# Mutating a nanobody against a DUF4177 domain protein

The target is a bacterial DUF4177 domain-containing protein.

Target sequence: MTWEYTQLRFVPKGKSWTGEIEELWLDEKQLISRRHPQHDVTLVGLMNELGQQGWELITYAQPFTGYHGGCYTFKRQIK

Starting nanobody, numbered sequentially along the chain: EVQLVESGGGLVQAGGSLRLSCVASGIIEDTDDLAWYRQPPGNERDWVATIGENSTLRADSVKGRFTVSRDNAKNTLYLQMNSLEPEDTATYYCWDNDRKIWGQGTLVTVSS

Folding the sequences together gives this model.
């Protein structure tokens, strides 16, 4: 039984998780940066996209206390 | 030197469809992360969709309407755009995240 993993790093703008996002990373690759925040991207939307592809969320972590975002790790079984 | 060339843009009525192509001059590998961005007139360049080795992600506003795909044998990234709306009007850019290169863009205009 073999697993593969992927990670999202999601940073909302300000202190609200319902506003614009400042950063989005898929694994080590940045898709959205603070220079150009976007409002048509939500964490739940991204999680649903990954879920439809068979990814299961296994953990959430902040890299340090007070970080205004999170790193979300997903796994999927390789067939 | 690797280059990306987008094509397939044009004028389309609301509710219509277009398929954009992005042809790379170099080899596209399964592990490459490729993406579409768009820049509406007078606005910043927004992320639209990404296709990586194992994952595909889209902005919320294009879910169910846009599909990103690639054909590595042809070194081509595609964006199938259905149910187009006037707010989809933009110059669409291809981005190769591994090589850090942009295409030159293709204009999509959606009329109401």
């Amino acid at each position: 039984m073999t697993w593969e993993y992927t990670q999202l790093r999601f940073v909302p703008k300000g202190k609200s998780w319902t506003g614009e996002i400042e950063e989005l990373w898929l694994d080590e690759k940045q898709l959205i940066s603070r220079r150009h925040p976007q409002h048509d991207v939500t964490l739940v939307g991204l999680m649903n996209e990954l879920g439809q592809q068979g990814w299961e969320l296994i953990t959430y972590a902040q890299p340090f206390t007070g970080y205004h975002g999170g790193c979300y790790t997903f796994k999927r079984q390789i067939k | 030197e690797v280059q990306l060339v987008e094509s397939g843009g044009g004028l389309v009525q609301a509710g219509g469809s277009l398929r954009l192509s992005c042809v790379a001059s170099g080899i596209i590998e399964d592990t490459d992360d490729l993406a579409w961005y768009r820049q509406p007139p007078g606005n910043e360049r927004d992320w639209v969709a990404t296709i990586g080795e194992n994952s595909t992600l889209r902005a919320d506003s294009v879910k169910g309407r846009f599909t990103v795909s690639r054909d590595n044998a042809k070194n081509t990234l595609y964006l199938q755009m259905n149910s187009l709306e006037p707010e989809d009007t933009a110059t669409y850019y291809c981005w190769d995240n591994d090589r850090k290169i942009w295409g030159q863009g293709t204009l999509v205009t959606v009329s109401s």

All structures and changes in binding described here are computed predictions, not measurements.

## 1. Position 50

Q: What does mutating the nanobody's Thr50 to Met, in CDR2, do?

A: The predicted effect is strongly negative. Threonine rests against target Leu31, and methionine also reaches target Leu26. Contacts shift elsewhere too, with binder Trp47 losing target Leu24. The longer side chain may disturb the surrounding fit.

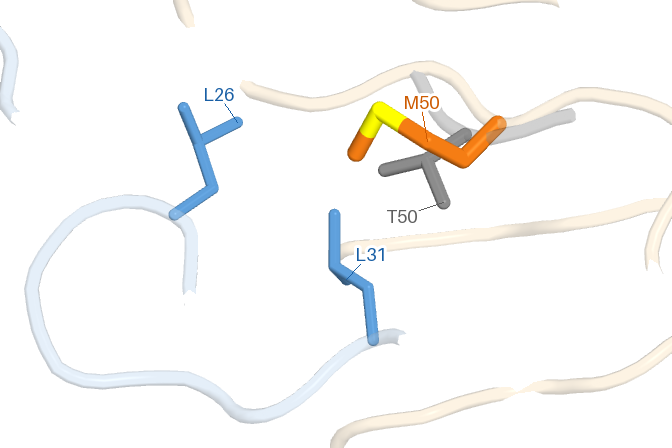
Thr50 to Met beside target Leu26 and Leu31, with the old side chain gray, the new one orange and target residues blue. These views use one predicted model apiece and draw its polar contacts as dashes; the discussion ignores those that don't recur across predictions.

## 2. Positions 33, 54, 57 and 98

Q: How does a mutant with Asp33 to Glu, Asn54 to Phe, Leu57 to Met and Asp98 to Tyr fare?

A: It is far less likely to bind, by the model, and cannot be placed reliably on the target. In the parent sequence, both aspartates pair with target Lys29, Asn54 hydrogen-bonds to target Glu4, and Leu57 lies against target Leu26, Leu46 and Leu50. No one mutation can be blamed.

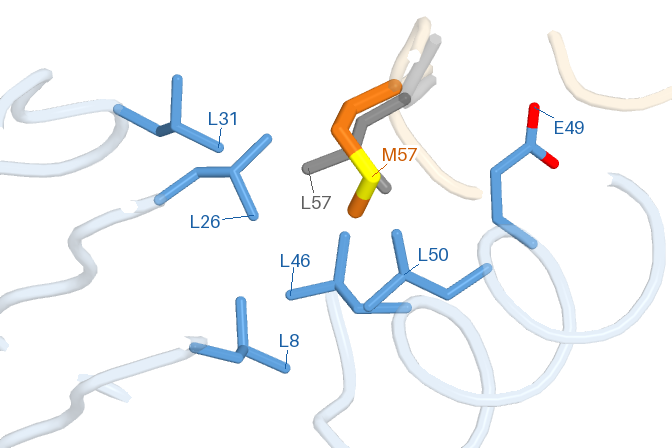
Leu57 to Met among target Leu26, Leu46 and Leu50.

## 3. Positions 55, 58 and 59

Q: What follows from Ser55 to Asp, Arg58 to His and Ala59 to Gly in CDR2?

A: The mutant is a much poorer predicted binder. Where serine only grazes the target, Asp55 hydrogen-bonds to target Thr6 but sits near target Asp27, which may repel it. His58 trades a salt bridge with target Glu49 for a hydrogen bond, while position 59 keeps its faint contacts.

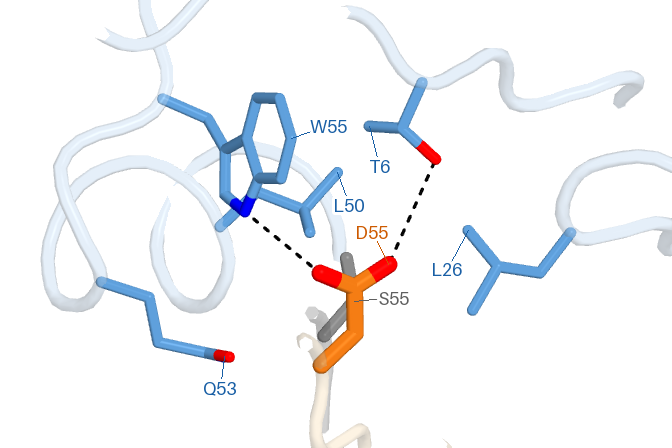
Ser55 to Asp near target Thr6, Leu26 and Trp55.

## 4. Positions 31, 55 and 98

Q: What happens with Thr31 to Ser, Ser55 to Gly and Asp98 to Ser?

A: The predicted effect is neutral, and the parent sequence stays. Binder position 31 makes no lasting contact either way, and Gly55 only brushes target Gln53. Ser98 gives up the salt bridge to target Lys29, so that CDR3 pairing may be dispensable, unless a new backbone bond from Asn54 to target Trp55 compensates.

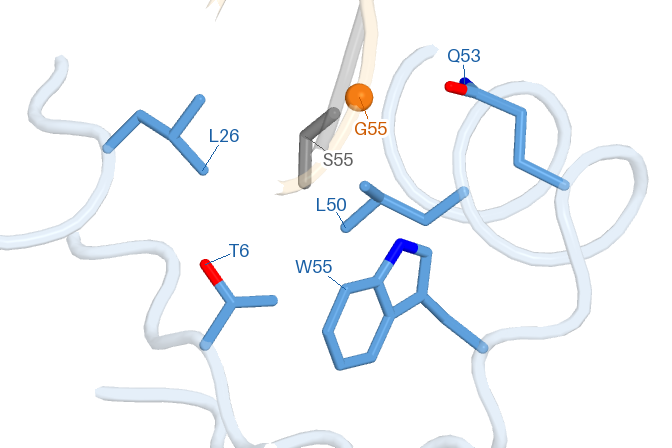
Ser55 to Gly near target Leu26, Gln53 and Trp55.

## 5. Positions 55, 57, 58 and 59

Q: How do Ser55 to Pro, Leu57 to Met, Arg58 to Phe and Ala59 to Val affect the design?

A: Together they have a large negative predicted effect. Pro55 and Val59 touch the target more than their predecessors, but Met57 loses target Leu26 and Phe58 cannot form a salt bridge with target Glu49. The added nonpolar contact apparently fails to offset these losses, and proline may strain the loop.

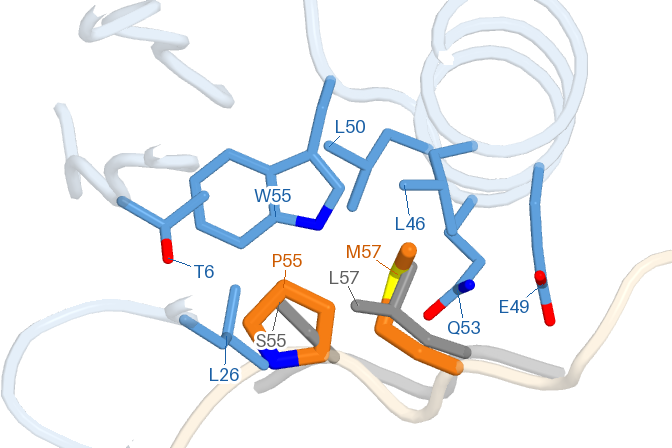
Leu57 to Met and Ser55 to Pro near target Leu26, Leu46, Leu50 and Trp55.

## 6. Position 58

Q: What does Arg58 to His do alone?

A: The predicted effect is positive, and this mutant becomes the parent sequence. Histidine keeps the backbone bond to target Glu49, a helix residue, and replaces arginine's salt bridge with a hydrogen bond. Binder Lys63 now supplies that salt bridge, and Leu57 also touches the glutamate, so the shorter side chain may make room for its neighbors. The loss in mutant 3 therefore probably comes from its other mutations.

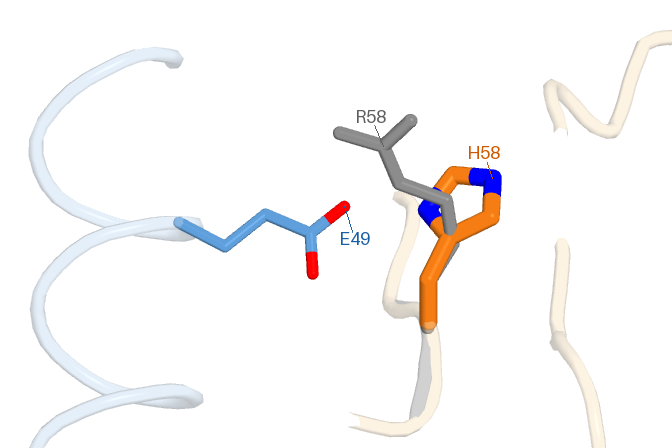
Arg58 to His beside target Glu49.

## 7. Position 54

Q: How does Asn54 to Lys, in CDR2, compare with the parent sequence?

A: It is about as likely to bind, by the model, and is not kept. Like asparagine, lysine touches target Trp55 and bonds through its backbone to target Arg76. It adds a salt bridge to target Asp27 and a hydrogen bond to the backbone of target Tyr5. The cost of desolvating and ordering lysine may cancel these gains.

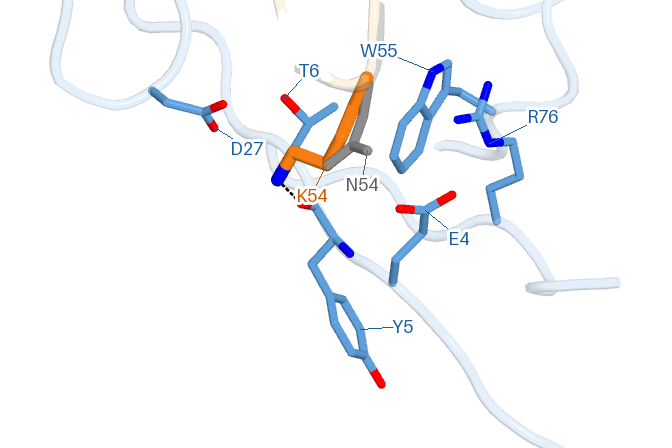
Asn54 to Lys near target Tyr5, Asp27, Trp55 and Arg76.

## 8. Position 54

Q: And Asn54 to Trp?

A: This gives a poorer predicted binder. The backbone bond to target Arg76 survives, but the side chain leaves target Trp55 and lies against target Glu4. A bulky ring seems ill suited to this largely polar spot.

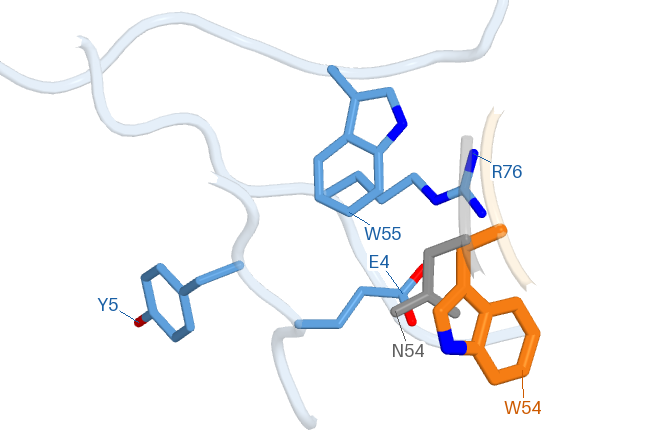
Asn54 to Trp near target Glu4, Trp55 and Arg76.

## 9. Positions 54, 55 and 56

Q: What comes of combining Asn54 to Lys, Ser55 to Ala and Thr56 to Ile?

A: The mutant is more likely to bind, by the model, and all three mutations enter the parent sequence. Lys54 again reaches target Asp27 and Tyr5, and its backbone now bonds to target Trp55 instead of Arg76. Ala55, like serine, skims target Leu26 and Leu50, where a methyl group may suit better than a hydroxyl. Ile56 keeps threonine's backbone bond to target Gln53. Lysine alone is neutral, so the gain presumably needs one or both companions.

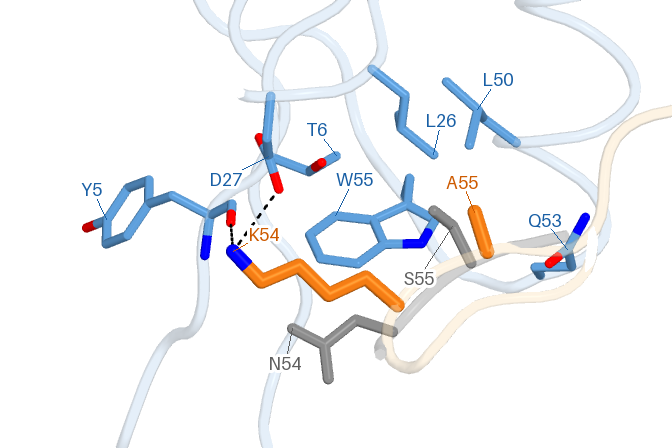
Asn54 to Lys and Ser55 to Ala near target Tyr5, Leu26, Asp27 and Trp55.

## 10. Positions 55, 57, 97 and 98

Q: What is the result of Ala55 to Thr, Leu57 to Asn, Asn97 to Trp and Asp98 to Tyr?

A: The predicted effect is strongly negative, and the model finds no trustworthy binding arrangement. Polar asparagine replaces the leucine that meets three target leucines, while two large rings replace the CDR3 residues facing target Lys29. Either change could be responsible, and Thr55 may contribute.

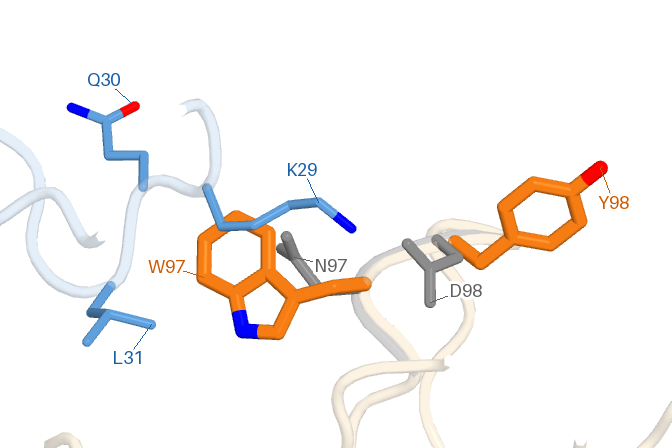
Asn97 to Trp and Asp98 to Tyr, overlaid on the parent's pose, near target Lys29, Gln30 and Leu31.

## 11. Positions 53, 57 and 59

Q: How do Glu53 to Thr, Leu57 to Asn and Ala59 to Gly fare in CDR2?

A: They make a far poorer predicted binder, with no dependable placement on the target. Binder Glu53 and Ala59 have only slight contacts to lose, whereas Leu57 fills a hydrophobic patch. Asn57, shared with mutant 10, is the likeliest cause, though it is not tested alone.

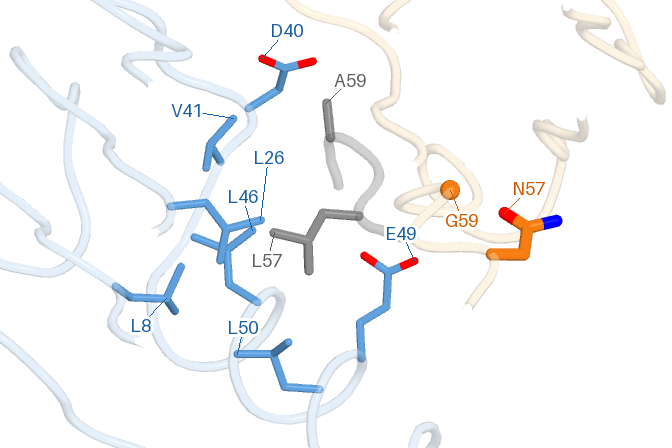
Leu57 to Asn and Ala59 to Gly, overlaid on the parent's pose, near target Leu26, Val41, Leu46 and Leu50.

## 12. Positions 31, 52, 54 and 58

Q: What do Thr31 to Asp, Gly52 to Ser, Lys54 to Asn and His58 to Arg do together?

A: The mutant is less likely to bind, by the model. Asp31 gains a backbone bond to target Lys29, and Ser52 brushes target Leu26. However, Asn54 lacks lysine's links to target Asp27 and Tyr5, and the framework's Glu44 and Asp46 lose target His36 and Gln38. Arg58 regains its salt bridge to target Glu49, but mutant 6 suggests this reversal contributes to the loss.

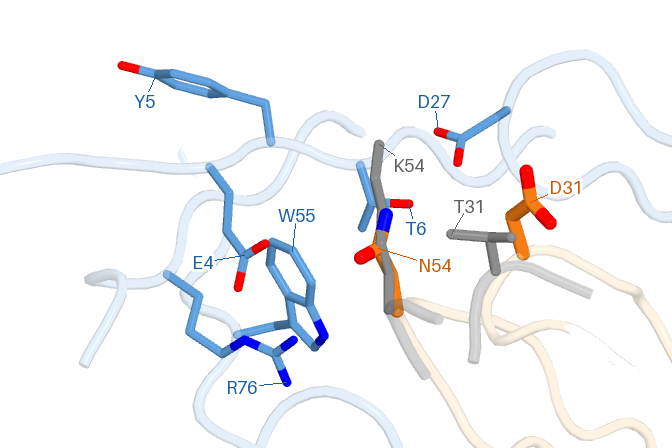
Lys54 to Asn and Thr31 to Asp, with target Tyr5, Asp27 and Trp55 drawn.

## 13. Positions 53, 54, 59 and 98

Q: What about Glu53 to Lys, Lys54 to Asp, Ala59 to Trp and Asp98 to Gln?

A: The predicted effect is negative. Asp54 loses the salt bridge to target Asp27 and brings a like charge near target Glu4. Neither Lys53 nor Gln98 holds a steady contact. Trp59 leans on target Asp40, while binder Trp47 and Asp60 lose target Val41. Both repulsion and crowding are plausible causes.

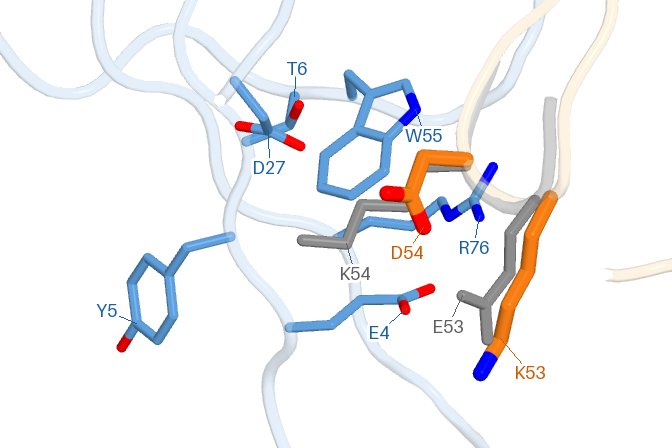
Lys54 to Asp and Glu53 to Lys near target Glu4, Asp27 and Arg76.

## 14. Position 57

Q: What does Leu57 to Pro do by itself?

A: It leaves the nanobody far less likely to bind, by the model. Leucine touches target Leu26, Leu46, Glu49 and Leu50, while proline retains only Leu26. Its short ring probably cannot reach across to the target helix, and it may distort the CDR2 backbone.

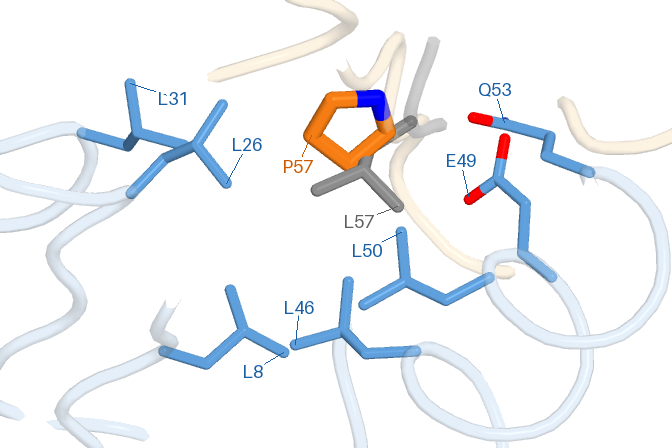
Leu57 to Pro among target Leu26, Leu46, Glu49 and Leu50.

## 15. Positions 29, 33, 53 and 97

Q: How does a mutant with Glu29 to Arg, Asp33 to Thr, Glu53 to Arg and Asn97 to Val compare?

A: It is a better predicted binder and becomes the parent sequence. Glu53 only grazes target Arg76, whereas Arg53 forms a salt bridge with target Glu4. Val97 keeps asparagine's contact with target Lys29 and adds nonpolar contact with target Leu31. Thr33 in CDR1 holds that lysine by a hydrogen bond instead of a salt bridge, and binder position 29 still makes no lasting contact. Arg53 and Val97 are plausible contributors, but neither is isolated.

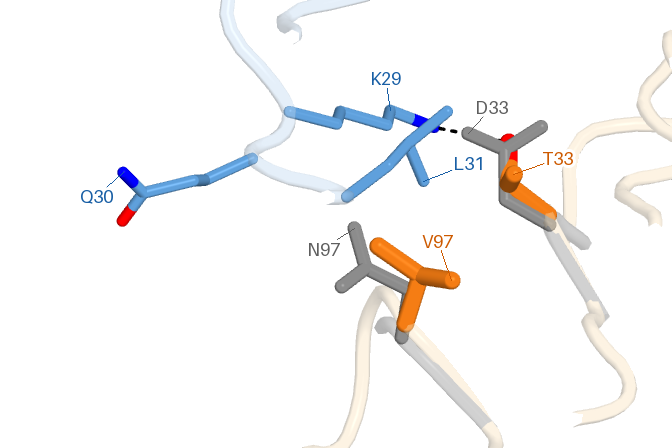
Asn97 to Val and Asp33 to Thr near target Lys29, Gln30 and Leu31.

## 16. Positions 54, 57 and 97

Q: What follows from Lys54 to Glu, Leu57 to Lys and Val97 to Ile?

A: The predicted effect is severely negative, and the complex cannot be modelled with confidence. In the parent's arrangement, Glu54 would face acidic target Asp27 and Lys57 would put a charge among the target's leucines. Both look more disruptive than the conservative Ile97, though their effects cannot be separated.

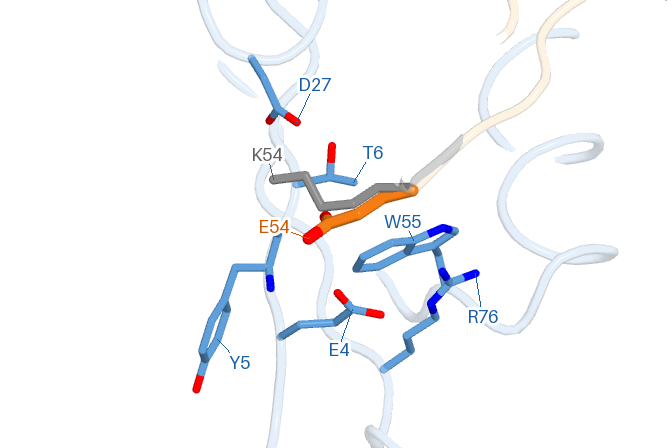
Lys54 to Glu, overlaid on the parent's pose, near target Glu4, Asp27 and Trp55.

## 17. Position 57

Q: What does Leu57 to Tyr do?

A: The result is a poorer predicted binder. Tyrosine touches the same target Leu26, Leu46 and Leu50, so its own contacts do not explain the drop. Binder Ala55 loses target Leu26, hinting that the larger ring nudges the loop aside.

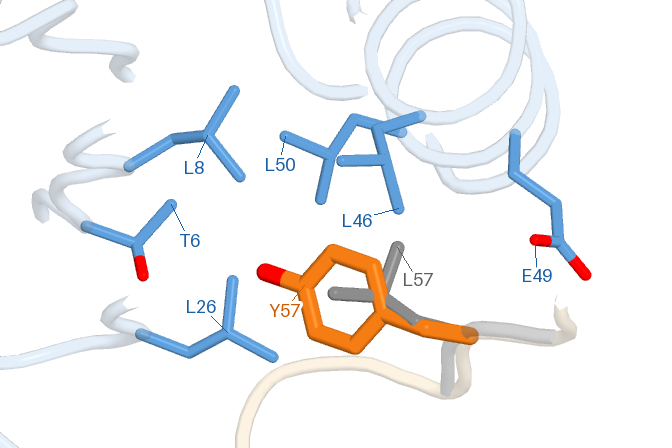
Leu57 to Tyr among target Leu26, Leu46 and Leu50.

## What this target wants

The best design is mutant 15, which also carries the mutations of mutants 6 and 9. It is a far better predicted binder than the starting nanobody, with a confidently modelled interface.

Final sequence: EVQLVESGGGLVQAGGSLRLSCVASGIIRDTDTLAWYRQPPGNERDWVATIGRKAILHADSVKGRFTVSRDNAKNTLYLQMNSLEPEDTATYYCWDVDRKIWGQGTLVTVSS

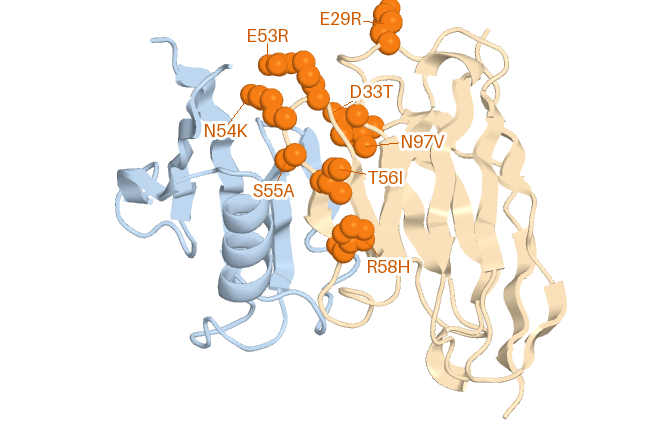
The final complex, with the target pale blue, the binder pale orange and side chains that differ from the start as orange spheres.

The predictions favor leucine at binder position 57, against target Leu26, Leu46 and Leu50. Every mutant replacing it fares worse, although only proline and tyrosine are tested alone. They also favor Thr50 over methionine beside target Leu31, and His58 over arginine at target Glu49.

With support only from combinations, they favor positive side chains at binder positions 53 and 54, facing target Glu4 and Asp27, along with a small Ala55 and Ile56. The same goes for Thr33 and Val97 around target Lys29.

The framework carries much of the remaining interface and is never mutated here. Binder Trp47 covers target Leu24, Leu31, Ile32, Val41 and Leu46, while binder Asp60 bonds to target Asp40 and Thr42.

The predictions argue against tryptophan at binder position 54 and, less directly, against acidic side chains at 54 and 55 or polar ones at 57. Throughout, they favor matched shape and charge over simply adding contacts.